Substitutions in a minibinder against a NUDIX hydrolase

Target, a NUDIX hydrolase from Chloroflexota: MTAGIPVRFVVNTQCAVLRDGKFLVITRGAAVKHASGVLGFPGGKVDSGDEPDSVLESTVRREVLEETGISISEEIEYVRSTAFNLVDGTPVVDVLFLGNYKAGEPRIVDPGEVDGINWMTADEILAHERTPPWLVDQVGAVTRHLRRRNRP

Starting binder, 90 residues: GEEALRELFRAKDEAVEAVRRARREGPAGLPAVLEAARRLLRAAERLPGLVDLRDRLVEEVFREVPKDDPESWAEVRRALSQAMQRSLLD

Structure prediction before any mutation:
Amino acid sequence: MTAGIPVRFVVNTQCAVLRDGKFLVITRGAAVKHASGVLGFPGGKVDSGDEPDSVLESTVRREVLEETGISISEEIEYVRSTAFNLVDGTPVVDVLFLGNYKAGEPRIVDPGEVDGINWMTADEILAHERTPPWLVDQVGAVTRHLRRRNRP
Amino acid sequence: GEEALRELFRAKDEAVEAVRRARREGPAGLPAVLEAARRLLRAAERLPGLVDLRDRLVEEVFREVPKDDPESWAEVRRALSQAMQRSLLD
């Protein structure tokens, strides 16, 4: 335990949104400060204004809708959590969910932050030049989760 | 400075070679890949202001990493993730 100052984490949520065998993937904008053009799942940080019950689930559903225009079904499943540090050293707990497409068409809400929103198969994600190592891990985790769920 | 930058490029080249060797030789090569990835992480940490360059060099190493056997290479991917700097969308 570090003496003096407690460690405080940002809590981030992400969602692998599944539709007809494809996942909803965003491409980070060319003008963003870091990781421009990198692929990722949609999501966002827990905010003090979020619903207190099931806060992670409500946050991820809200952030997916706000970032992409896509609504997901109420039934979402925890896949895994990881921790990492942001560029500025801020520690993050990241919670990955699996959600199912319900409605909407992808639209870019903030073109300064997002250059594209596309439906991609797992193989397309893994083959993409701008897929970062953590997205490969996330795709693997989701795939294993789906196999466990579907075992007889 | 300049020496830290040269060390970063050297660590990247060595990591690429280590990955390629492990692809040819199989699992016995993975410890060398891990050591090379950790050297790359240490070199990257000495240049905190060059985030985009670091990430692109780490991507060069990552492009060599096989994706068809994800469990075998998971520890390598974690090391490479640590060498890259992540950011969140606002």

The target site combines a largely nonpolar stretch (Pro132, Pro133, Trp134, Val136), flanked by charged Arg130 and Asp137, with strand residues such as Phe84 and Leu86 and a loop around His34. The binder meets it with helices 3 and 4. All structures and binding outcomes here are computed, with no experiment behind them. Each trial alters the working design, the best binder so far.

1. Could you check whether p.Glu71Ser with p.Ser81Ala is predicted to give the target a stronger partner than the working design? Result: No, a weaker one. In helix 4, Ser71 gives up a faint contact with target Arg144, while Ala81 rests on target Trp134, which serine only grazed. These small changes do not explain the loss.

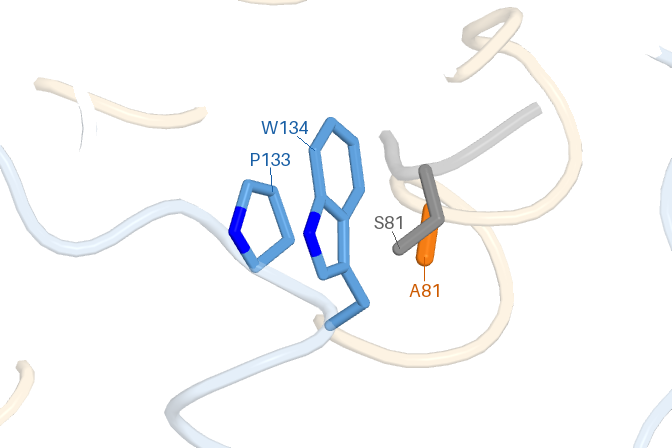
Binder p.Ser81Ala beside target Pro133 and Trp134, with the old side chain gray, the new one orange and target residues blue. These views use one predicted model apiece and draw its polar contacts as dashes; the text counts only contacts that most of the models share.

2. After p.Glu59Asp, p.Leu80Ile, p.Gln85Glu and p.Arg86Glu, how well is the binder expected to bind? Result: Probably far less well. No reliable binding position emerges. Binder Glu59 had formed a salt bridge with target Arg130, and binder Arg86 had lain against target Phe84 and Trp134. Shortening the first and reversing the second's charge may both hurt.

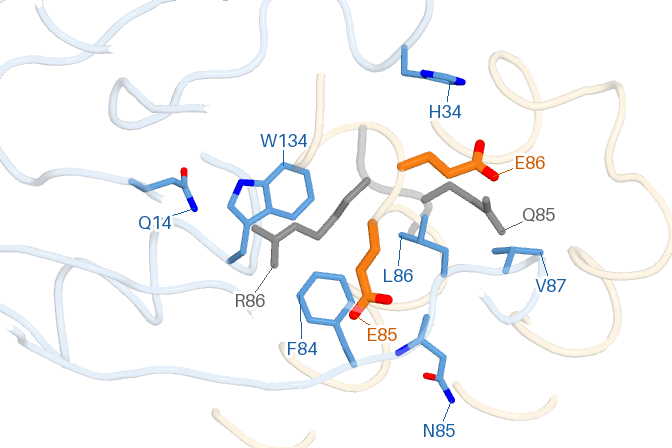
Binder p.Arg86Glu and p.Gln85Glu near target Phe84, Val87 and Trp134.

3. Where does the variant with p.Glu59Tyr, p.Gln85Lys, p.Arg86Lys and p.Leu88Arg stand in predicted binding? Result: Far behind the working design. Its placement is uncertain. Binder Leu88 had nestled among target Asn12, Lys45, Phe84 and Leu86, so arginine plausibly brings unwelcome charge near a lysine and two nonpolar side chains.

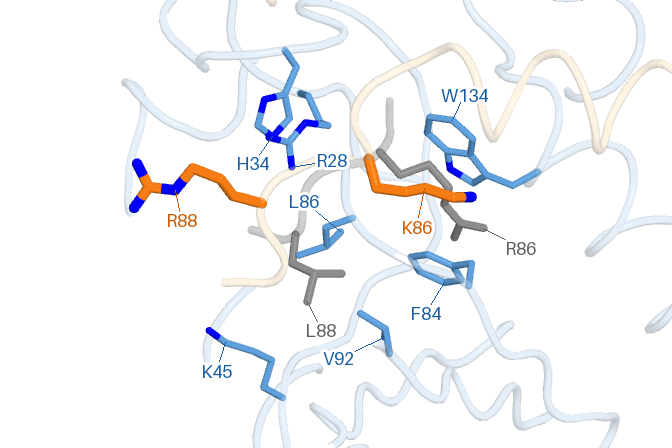
Binder p.Arg86Lys and p.Leu88Arg near target Lys45, Phe84, Leu86 and Trp134.

4. Consider p.Glu59Arg, p.Phe62Lys and p.Leu88Met. Do they raise, lower or preserve predicted binding? Result: They lower it sharply. Again no dependable complex is modelled. In helix 3, Arg59 could repel target Arg130, and Lys62 replaces a ring that covered target Pro132, Pro133 and Val136. The part played by binder Met88 cannot be separated out.

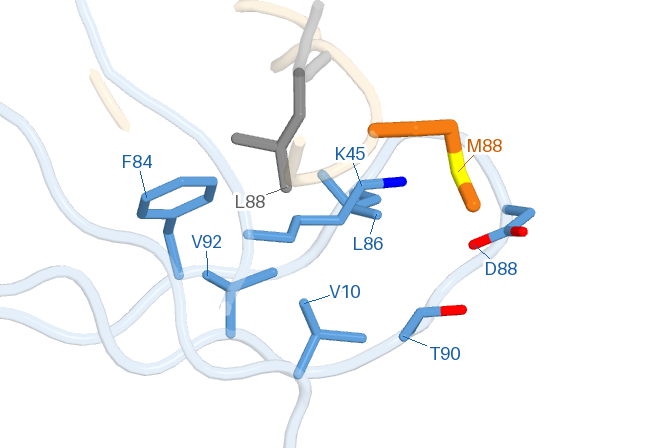
Binder p.Leu88Met, overlaid on the earlier pose, near target Lys45, Phe84 and Leu86.

5. Is the variant with p.Asp52Pro, p.Glu59Leu and p.Arg86His a weaker or stronger partner in the model? Result: Stronger, it appears, and it becomes the working design. Binder Leu59 trades the salt bridge for light contact with target Val38 and residues 130 to 132, while Pro52 just reaches target Ser36. Binder His86 keeps its ring against target Phe84 and Trp134. The binder shifts, and its Asp55 and Arg63 gain hydrogen bonds to the backbones of target Ala35 and Glu129, respectively. The new seating may matter more than any one side chain.

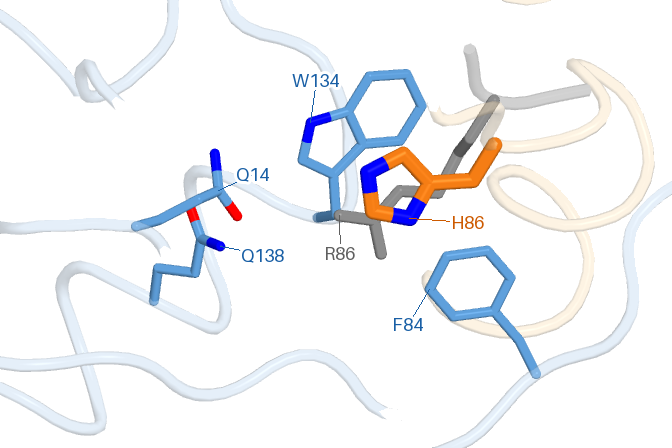
Binder p.Arg86His near target Gln14, Phe84 and Trp134.

6. Do p.Asp55Asn, p.Arg77Ala, p.Gln85Arg and p.Leu89Asp give the target a stronger predicted partner? Result: No, a much weaker one. Binder Ala77 loses arginine's salt bridge to target Asp137 and most of its packing on Pro133 and Val136, a likely cost. Binder Asn55 bonds to the backbone of target Ser36 instead of Ala35, while binder Arg85 and Asp89 make only glancing contacts.

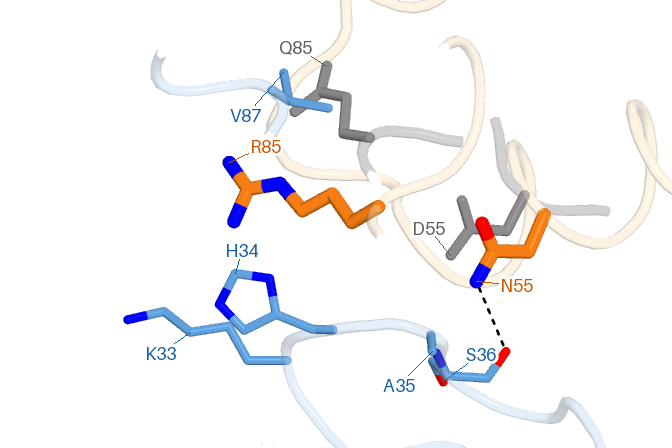
Binder p.Gln85Arg and p.Asp55Asn near target Ala35, Ser36 and Val87.

7. After p.Leu59Val and p.Arg63Met, how well should the binder bind? Result: Probably much less well than before. The model cannot place it with confidence. Methionine cannot reproduce the side-chain hydrogen bond available from binder Arg63 to the target Glu129 backbone, and valine may be too short to reach leucine's neighbours.

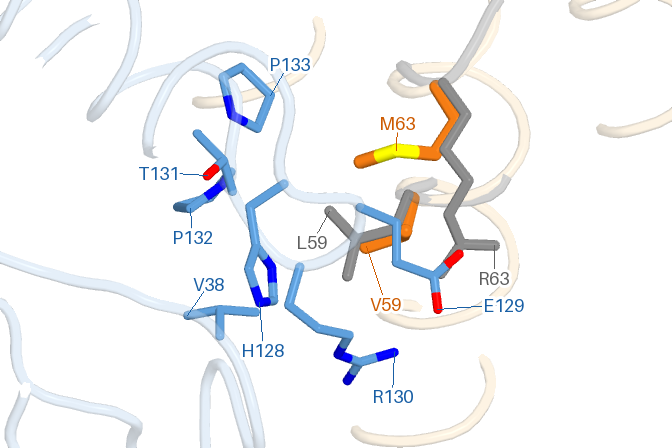
Binder p.Arg63Met and p.Leu59Val, overlaid on the earlier pose, near target Val38, Glu129 and Arg130.

8. Where do p.Ser81His and p.Met84Ile leave predicted binding relative to the working design? Result: Far behind. Both new side chains lie against target Trp134, as binder Met84 did, but the binder moves. A bulky ring and a branched side chain may fit poorly there, though the contacts alone do not show why.

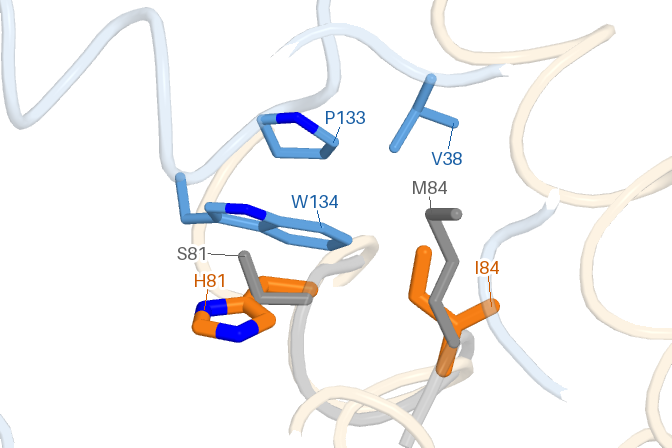
Binder p.Met84Ile and p.Ser81His near target Pro133 and Trp134.

9. Consider p.Arg77Lys, p.Ser81Met and p.Asp90Tyr. What happens to predicted binding? Result: It falls steeply. Binder Lys77 keeps the salt bridge to target Asp137 but loses Val136, and Met81 presses on target Pro133 and Trp134. Binder Tyr90 exchanges a salt bridge with target Lys45 for contacts with Arg28 and His34. The pose shifts, and the added packing evidently does not compensate.

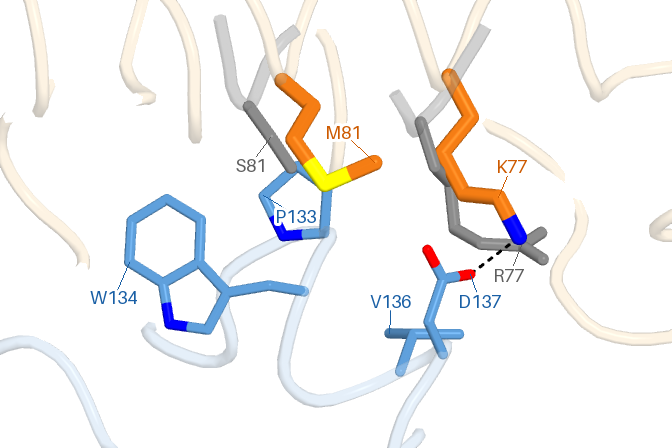
Binder p.Arg77Lys and p.Ser81Met near target Pro133, Trp134, Val136 and Asp137.

10. Is the variant with p.Ser81Arg, p.Gln85Arg and p.Leu88Tyr modelled as a weaker or stronger partner? Result: Weaker, it appears. Binder Arg81 gains a salt bridge with target Asp137 but approaches the like charge of target Arg80. Binder Arg85 loses glutamine's packing on target Val87. Binder Tyr88 lies on target Trp134, away from leucine's place among Val10, Asn12, Lys45 and Val92. Any of these could contribute.

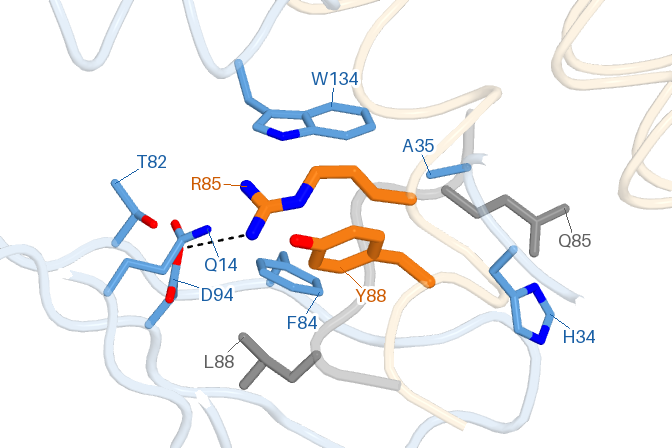
Binder p.Leu88Tyr and p.Gln85Arg, with the old binder overlaid on the new pose, near target His34, Phe84 and Trp134.

11. Would p.Asp55Asn, p.Phe62Arg and p.His86Arg be expected to give the target a stronger partner? Result: No, a far weaker one. Binder Arg62 bonds to the target Thr131 backbone but abandons the packing on Pro132, Pro133 and Val136. Binder Arg86 adds a hydrogen bond to target Gln14. As the pose shifts, binder positions 55 and 63 lose their bonds to the target backbone, and these losses seem to outweigh the gains.

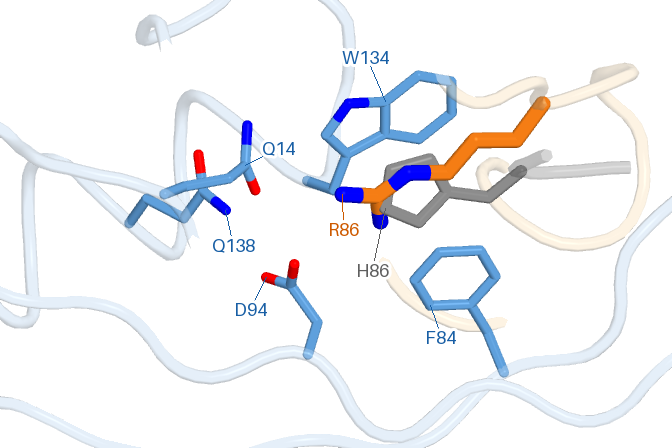
Binder p.His86Arg near target Gln14, Phe84 and Trp134.

12. After p.Pro70Leu and p.Asp90Asn, how well is the binder predicted to bind? Result: Probably better than before, and both substitutions are kept. Binder Leu70 brushes target Val136 and Gly140, where proline had no lasting contact. Binder Asn90 drops the salt bridge with target Lys45 and rests on His34. Binder Lys67 now meets target Leu126, and binder Leu89 meets target Leu86 and Val92, so broader nonpolar contact may explain the gain.

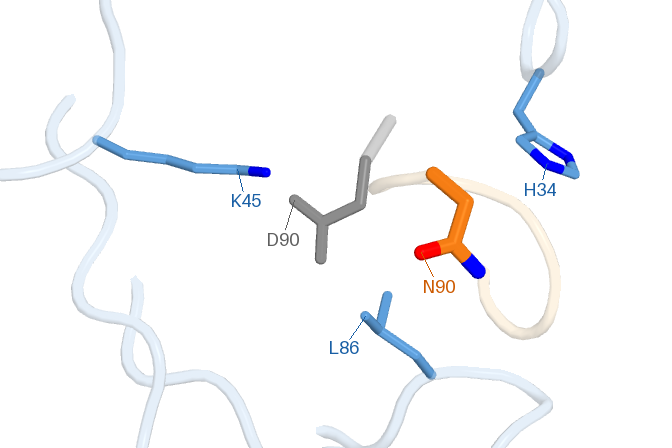
Binder p.Asp90Asn near target His34, Lys45 and Leu86.

13. Where does the variant with p.Ser81Leu and p.Met84Asn stand in computed binding? Result: Far behind the working design. No trustworthy pose is found. In the working design, binder Ser81 hydrogen-bonds to the backbone of target Trp134, and binder Met84 packs against that residue. Leucine has no hydroxyl for the bond, and short, polar asparagine is probably a poor replacement for methionine.

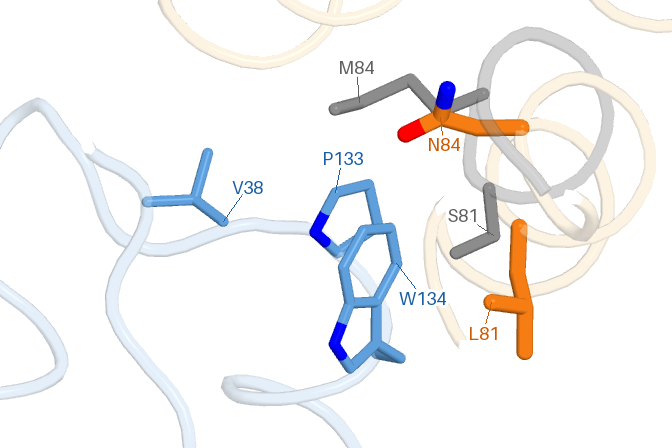
Binder p.Ser81Leu and p.Met84Asn near target Pro133 and Trp134.

14. Consider p.Pro52Ala, p.Leu59Met, p.Phe62His and p.Leu88Met. Do they raise, lower or preserve expected binding? Result: They raise it, and all four enter the working design. Binder Met59 turns light touches into packing on target Val38, Arg130 and Pro132. Binder His62 keeps a ring on target Pro132 and Pro133 and adds a hydrogen bond to the Thr131 backbone. Binder Met88 contacts target Ala35 and Trp134, where leucine had met Phe84 and Trp134, and Ala52 makes no steady contact. Positions 59 and 62 plausibly help, but neither is tested alone.

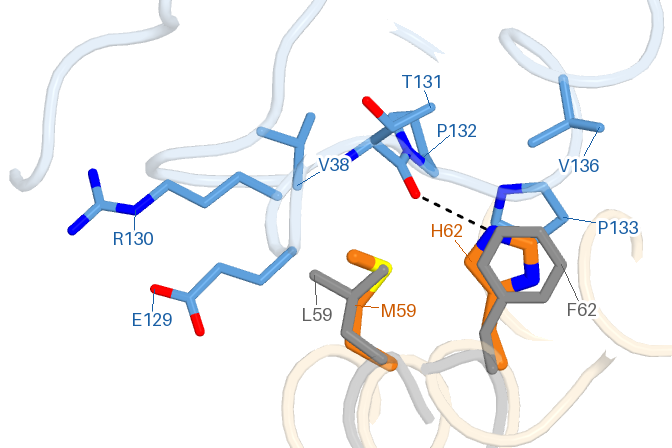
Binder p.Phe62His and p.Leu59Met near target Val38, Arg130, Thr131, Pro132 and Pro133.

15. Is the variant with p.Asp55Leu, p.His62Leu and p.His86Leu a weaker or stronger predicted partner? Result: Much weaker, it appears. All three leucines find packing: binder 55 on target Val38, 62 on Pro132 and Pro133, and 86 on His34 and Trp134. However, the hydrogen bonds to the backbones of target Ala35, Thr131 and Glu129 all vanish, suggesting that nonpolar contact cannot replace them here.

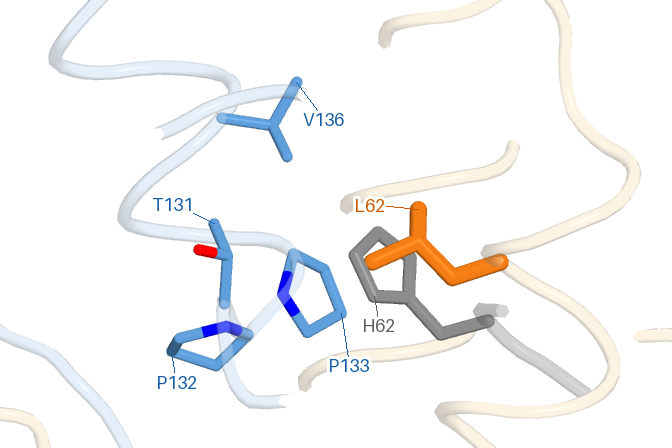
Binder p.His62Leu near target Thr131, Pro132, Pro133 and Val136.

The best design is that of trial 14, which has a confidently modelled interface and is predicted to bind far better than the start: GEEALRELFRAKDEAVEAVRRARREGPAGLPAVLEAARRLLRAAERLPGLVALRDRLVMEVHREVPKDDLESWAEVRRALSQAMQHSMLN

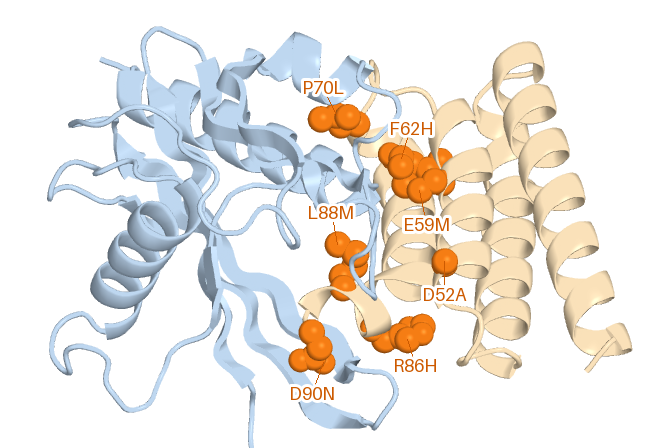
The final complex, with the target pale blue, the binder pale orange and side chains that differ from the start as orange spheres.

The predictions favor a binder that covers target Pro132, Pro133 and Trp134 while hydrogen-bonding to the nearby backbone. Because substitutions came in groups, each preference is an inference. Helix 3 does best with a long nonpolar side chain at 59, a ring at 62 (histidine also bonds to target Thr131), and Asp55 and Arg63 reaching the backbones of target Ala35 and Glu129. Helix 4 does best with Arg77 paired with target Asp137, small polar Ser81 and flexible Met84 at target Trp134, methionine or leucine at 88, and Leu89 against the target's strands.

The predictions discourage positive charge at binder 62, trading the hydrogen-bonding side chains for nonpolar ones, and replacing binder Arg77, Ser81 or Met84. The starting salt bridges to target Arg130 and Lys45 appear dispensable.